The target is a serine/threonine-protein phosphatase from Spiroplasma.

Target sequence: MNVVASYKTDIGTFRRENQDSFVFLKNKTGQALAVVCDGLGGHNCGDIASSMAVAMLKNFFNQTEWKKIKTDDQIYDWLRTSVETIQQEMNEYSVSHEEANDMGTTMVITLIANHKAYLVNIGDSRAYMFNDKGLKQLTSDHNILNLYLKNNPEKLAEMDVNKTYWKALTSALGPIKNLTIDIFDLSITTPSYFLLTSDGVHDFLEEWEISHILEKNSSLKSKVKMLIKQALSNVSTDNLTAMLLLVKD

Starting binder: RDVSLYKAVLRATNEEGDELEVYIEDKGDEFAVQIYDGDDMIAELNFPKVSYAITTLRENGFTVEILMLKN

Here is the predicted structure of the unmutated complex.
């Protein structure tokens, strides 16, 4: 499999700092890692959290002997251990940096390995897949709405889904954060796109707008620019990050 | 709900006028944080400290009033 990527980040029109962090890496043995982290917290603690998470994942990916990582269980162990080590590092950082106690970040990962995509989600950043069957959101947002509906699916018809508290985040990395880690995998049909976004992008785009941009006969770079531009045109109020992968034979 | 059974009871309000009641139970290792809109429990989350739950509510746009807190 061949993996190519393009990405763009924008501070947006309403924020003083860009607290999103991201990385795309691939190695000589055919693995590829895509990560988007949306930093949380006042001051500049969110920038520290998201950049620490990305930097640590980059180091873990580069230091791993991927030839020895063959099974789904080995990939899952690698992903879980990586995330838990990052959480531990944030805990230790907050012991010596009291001002960073409320630091945190979301995390969404797409790891391409073994002809499969392995996904991690912590929070409300997203990964989508787009192919000849259309656009599909792969990750489920960690918010009160999804937590509630998981246990009360019959309640959807009677709910006021427009209340803003439904969007409140229920999971993140950070010293004082509740941590829930979703890890799963899927087989890849080629060609397929994988799109990772922070909420400054996807909260300001309808799914049909995302599909429309991705189906154009245009470069990855052009598609990512159009996603950011459209979300800004829809008056995005947050930092904006989009990373688009194309997985092909 | 019998407030004598909880470590803390909070009221969380946002700019939209939503008013949530939050009941925090000491489980020993951690605190179970139950969030209600009226009679409907909309979430239950766990935190190592009561203060973390309060901070998390504030980060999500709520003004938090402590209605009861045991030593």

Every structure and every effect on binding described here is predicted by computation rather than measured.

## Step 1: D37->L

Problem: The binder's D37, on strand 3, hydrogen-bonds to the target's Y165 and rests against it. What does D37->L do?

Solution: Predicted affinity is far higher, and this design becomes the parent sequence, the one that further replacements build on. L37 lies against Y165 without the hydrogen bond. The binder's L20 and I42 lose touch with Y165, while its I42 gains the target's Y148 and its D18 settles against the target's K163. Leucine probably suits the aromatic ring better than a charge that is costly to bury.

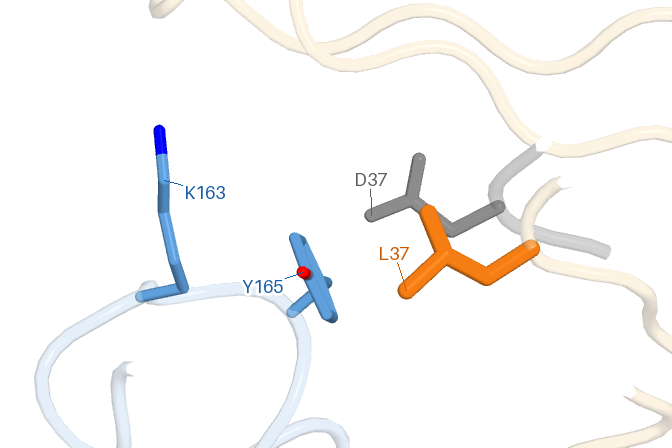
D37->L beside target K163 and Y165, with the old side chain gray, the new one orange and target residues blue. These views use one predicted model apiece and draw its polar contacts as dashes; the text counts only contacts that most of the models share.

## Step 2: N46->Y

Problem: On strand 4, binder N46 only grazes target N178. Does N46->Y make a difference?

Solution: The ranking is essentially unchanged, so the parent sequence stays. Tyrosine also just brushes N178, and its extra bulk apparently goes unused.

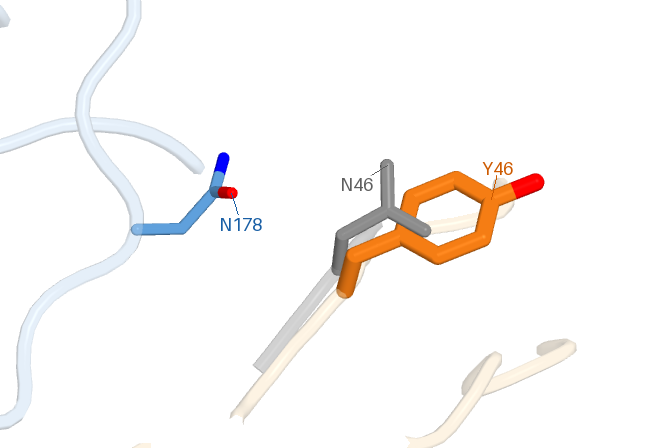
N46->Y next to target N178.

## Step 3: E16->I + E59->K

Problem: The binder's loop residue E16 touches and hydrogen-bonds to target T164. Its E59, on helix 1, forms a salt bridge with target K177 but sits near the like-charged target D102. How does E16->I + E59->K fare?

Solution: The pair ranks far worse and is dropped. No reliable bound arrangement emerges. Losing both polar interactions may be responsible, but this step cannot separate the replacements.

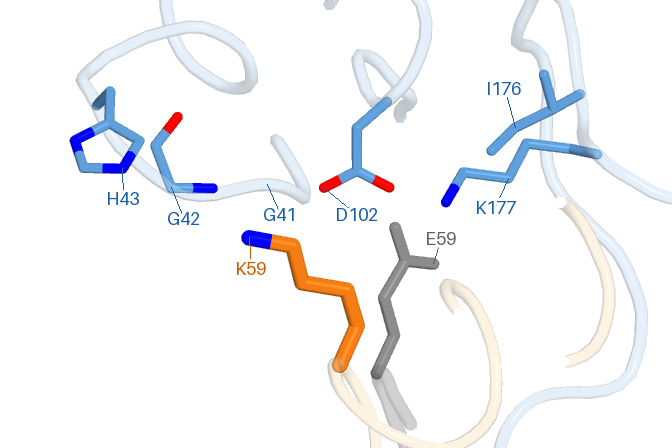
E59->K among target residues including D102, I176 and K177.

## Step 4: N14->M

Problem: Binder N14, on strand 1, makes only glancing contact with target T164 and Y165. What comes of N14->M?

Solution: Predicted affinity stays about level, and N14 is retained. Methionine fits against both residues, and binder L20 and N60 gain contact with target Y165 and L169, respectively. However, binder E16 lets go of T164, so gains and losses may cancel.

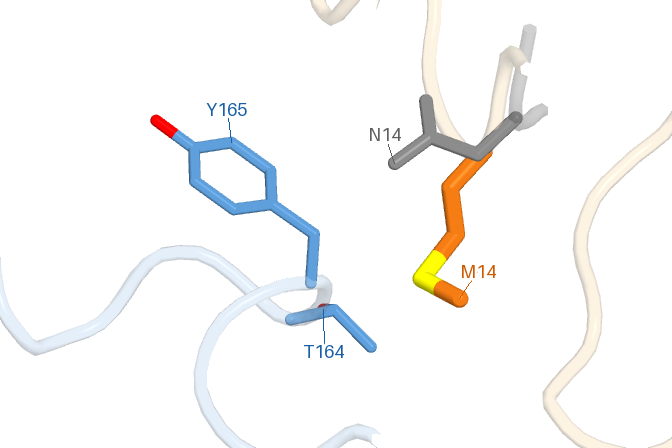
N14->M beside target T164 and Y165.

## Step 5: M41->I

Problem: Binder M41, on strand 4, scarcely reaches target Y148. Does M41->I matter?

Solution: It is computed to be unfavorable and is discarded. Isoleucine stays just as marginal to Y148. A salt bridge from binder D40 to target K155 disappears, but the contacts offer no firm explanation.

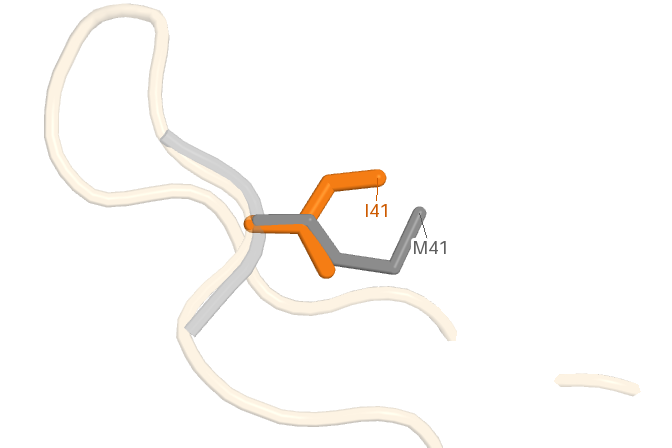
M41->I, with no target residue near enough to be drawn.

## Step 6: D18->E

Problem: On strand 2, binder D18 lies against target K163 and Y165, forming a salt bridge with the lysine. What happens with D18->E?

Solution: The design ranks about the same, so D18 stays. Glutamate preserves those contacts, suggesting that either acid fits. Binder N60 gains contact with target L169, while binder E16 loosens against target T164. The bridge from binder D40 to target K155 vanishes again, making it a doubtful explanation for step 5.

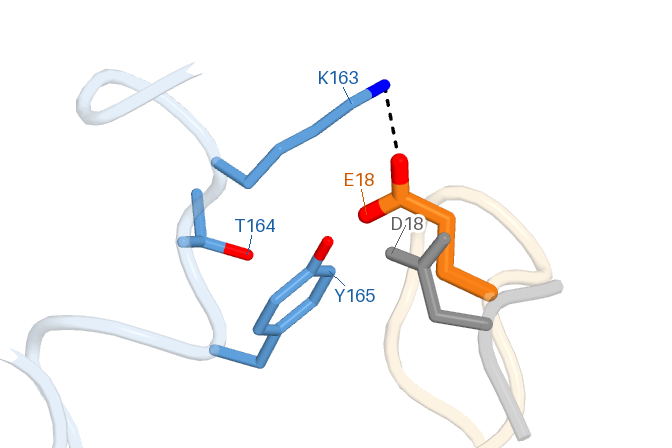
D18->E near target K163, T164 and Y165.

## Step 7: I42->S

Problem: Binder I42, on strand 4, nestles among target I144, Y148 and W166. What is the effect of I42->S?

Solution: Predicted affinity is far lower, and the parent sequence stands. The binder can no longer be placed on the target with confidence. Serine is probably too small and polar for this hydrophobic patch.

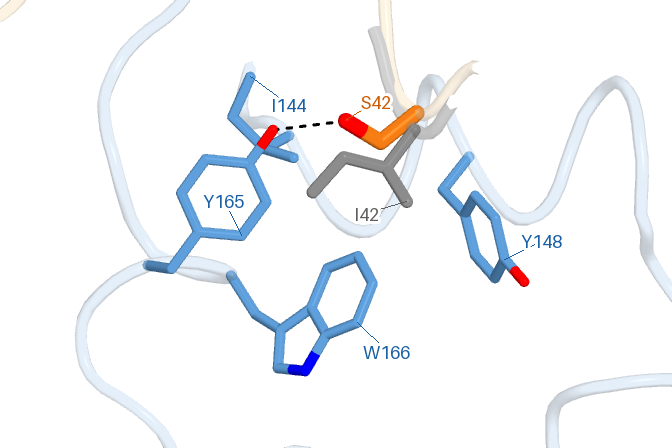
I42->S with target I144, Y148, Y165 and W166.

## Step 8: N14->D + I42->R

Problem: Binder N14 skims target T164 and Y165, while binder I42 covers target I144, Y148 and W166. How does N14->D + I42->R compare?

Solution: It underperforms in silico and is not kept. R42 still meets Y148 and W166 but misses I144, and binder L37 loses Y165. New hydrogen bonds join binder D14 and E16 to the target backbone at Y165 and T164, and binder D40 to Y148. They may not repay the lost hydrophobic contact, though neither replacement is tested alone.

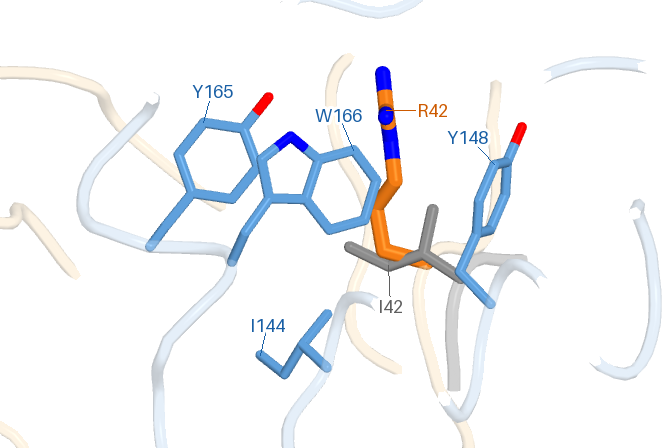
I42->R amid target I144, Y148, Y165 and W166.

## Step 9: D18->A + F47->V

Problem: Binder D18 pairs with target K163 and touches target Y165. Binder F47, on strand 4, leans on target N178. What follows from D18->A + F47->V?

Solution: The combination is computed to be strongly unfavorable and is set aside. There is no dependable model of the complex. Removing a salt bridge, an aromatic ring or both could account for the drop.

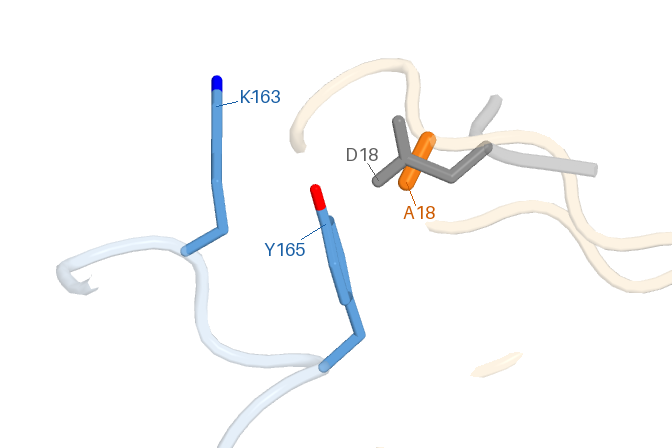
D18->A beside target K163 and Y165.

## Step 10: T56->D

Problem: Binder T56, on helix 1, lightly brushes target I176. What does T56->D bring?

Solution: It ranks better and joins the parent sequence. D56 only grazes target L169, which binder N60 now rests against. A negative charge may suit the neighborhood of target K177, but no new salt bridge appears, so the contacts leave the gain largely unexplained.

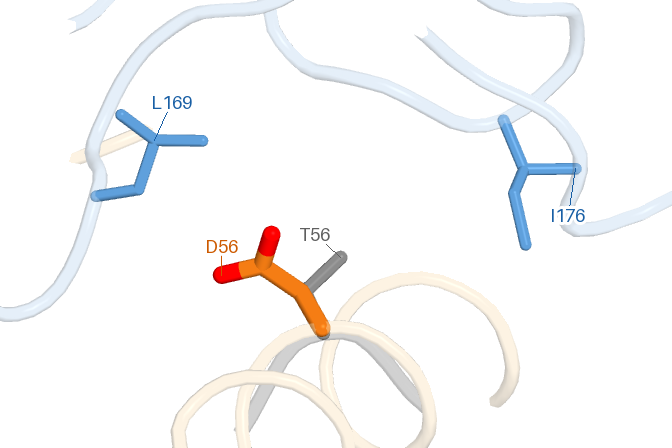
T56->D near target L169 and I176.

## Step 11: E59->K

Problem: Binder E59 bridges to target K177 while sitting close to the acidic target D102. What does E59->K do alone?

Solution: Predicted affinity is lower, so E59 remains. Lysine contacts D102 and forms a salt bridge there, but gives up the bridge to K177. That original pairing seems more valuable, and the two lysines may also repel each other.

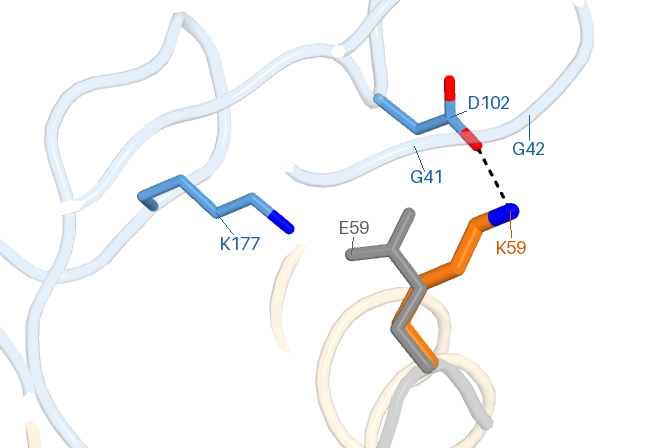
E59->K with target G41, G42, D102 and K177.

## Step 12: F47->Y + P48->L

Problem: Binder F47 rests on target N178, and the binder's loop residue P48 has no consistent target contact. Where does F47->Y + P48->L land?

Solution: It outperforms the parent sequence in silico, and both replacements carry forward. Y47 keeps the N178 contact, L48 finds no steady partner, and binder D56 now forms a salt bridge with target K177. A local adjustment may enable that bridge, but neither replacement can be credited individually.

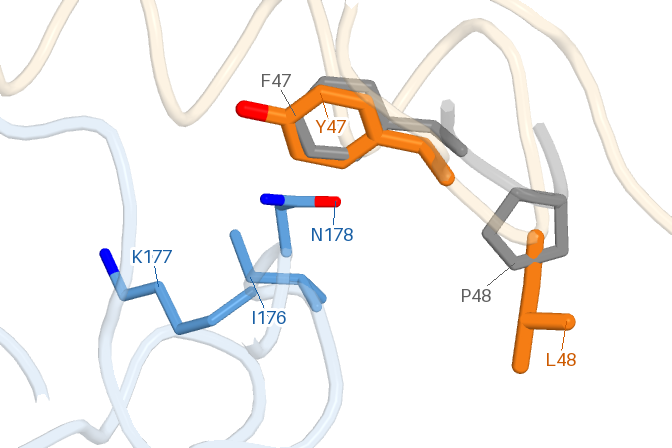
F47->Y + P48->L near target I176, K177 and N178.

## Step 13: E44->Y + Y47->L

Problem: On strand 4, binder E44 hardly touches target L147, while binder Y47 sits against target N178. What results from E44->Y + Y47->L?

Solution: This design ranks far worse and is rejected. Y44 remains peripheral and L47 still meets N178, but binder L45 loses its own contact with N178. Position 47 may need an aromatic ring to organize this region, although the replacement at 44 could also be responsible.

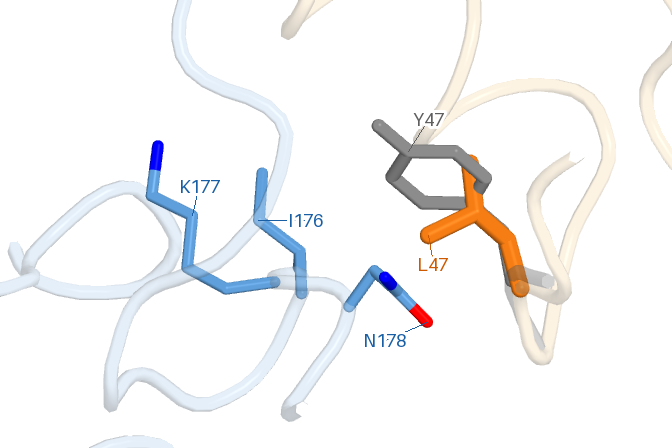
Y47->L beside target I176, K177 and N178.

## Step 14: N46->Y

Problem: Binder N46 now makes a backbone hydrogen bond with target N178. How does N46->Y behave in this setting?

Solution: Once again it is computed to be neutral, and N46 is kept. The hydrogen bond survives, as expected if it does not depend on this side chain.

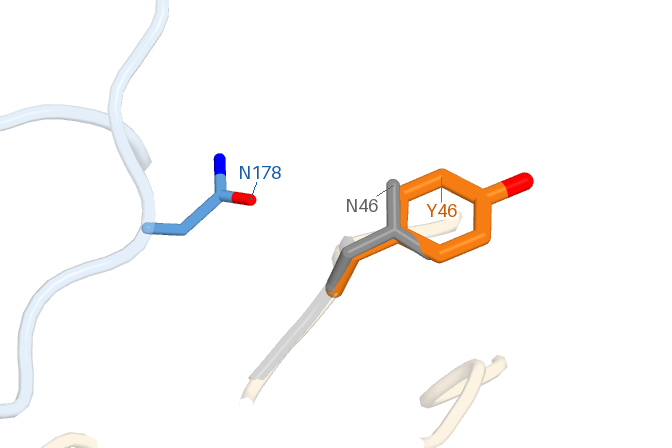
N46->Y alongside target N178.

## Step 15: L37->R + I42->G

Problem: Binder L37 lies against target Y165, and binder I42 against target I144, Y148 and W166. What about L37->R + I42->G?

Solution: Predicted affinity is much lower, and neither replacement is adopted. No trustworthy binding mode is found. Putting a charge at 37 and removing the side chain at 42 probably dismantles the hydrophobic contact, though their separate shares are unknown.

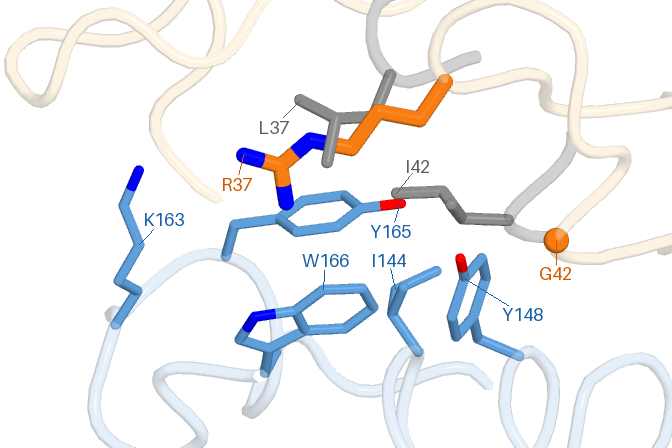
L37->R + I42->G with target I144, Y148, K163, Y165 and W166.

## What the predictions favor

The best design comes from step 12, carries D37->L + F47->Y + P48->L + T56->D, and ranks far better than the start, with a confidently predicted interface.

Final binder: RDVSLYKAVLRATNEEGDELEVYIEDKGDEFAVQIYLGDDMIAELNYLKVSYAITDLRENGFTVEILMLKN

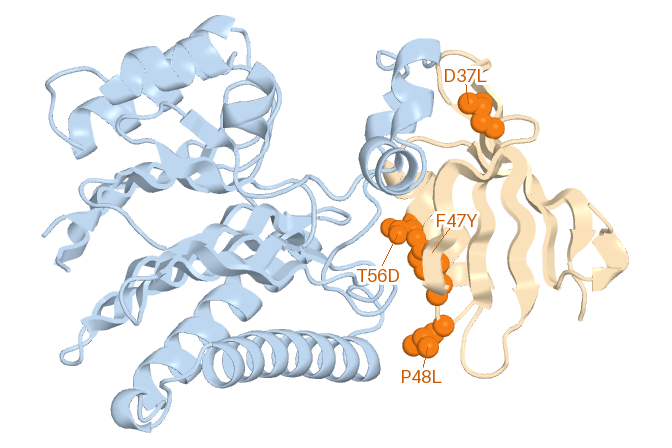
The final complex, with the target pale blue, the binder pale orange and side chains that differ from the start as orange spheres.

The predictions favor hydrophobic side chains facing the target's aromatic patch: leucine at binder position 37 against target Y165, and isoleucine at 42 against target I144, Y148 and W166. An aromatic residue at binder position 47, beside target N178, also appears preferred, though that evidence comes only from paired replacements.

Around these contacts, the favored binder presents acids to the target's lysines, with its D18 facing K163 and its D56 and E59 facing K177. Glutamate serves about equally well at 18. Binder position 46 tolerates tyrosine and position 14 tolerates methionine, without predicted gain.

The computed results argue against a small polar residue at binder position 42, aspartate at 37, lysine at 59 and, for unclear reasons, isoleucine at 41. More tentatively, they discourage arginine at 37 or 42 and removal of the acids at 16 and 18.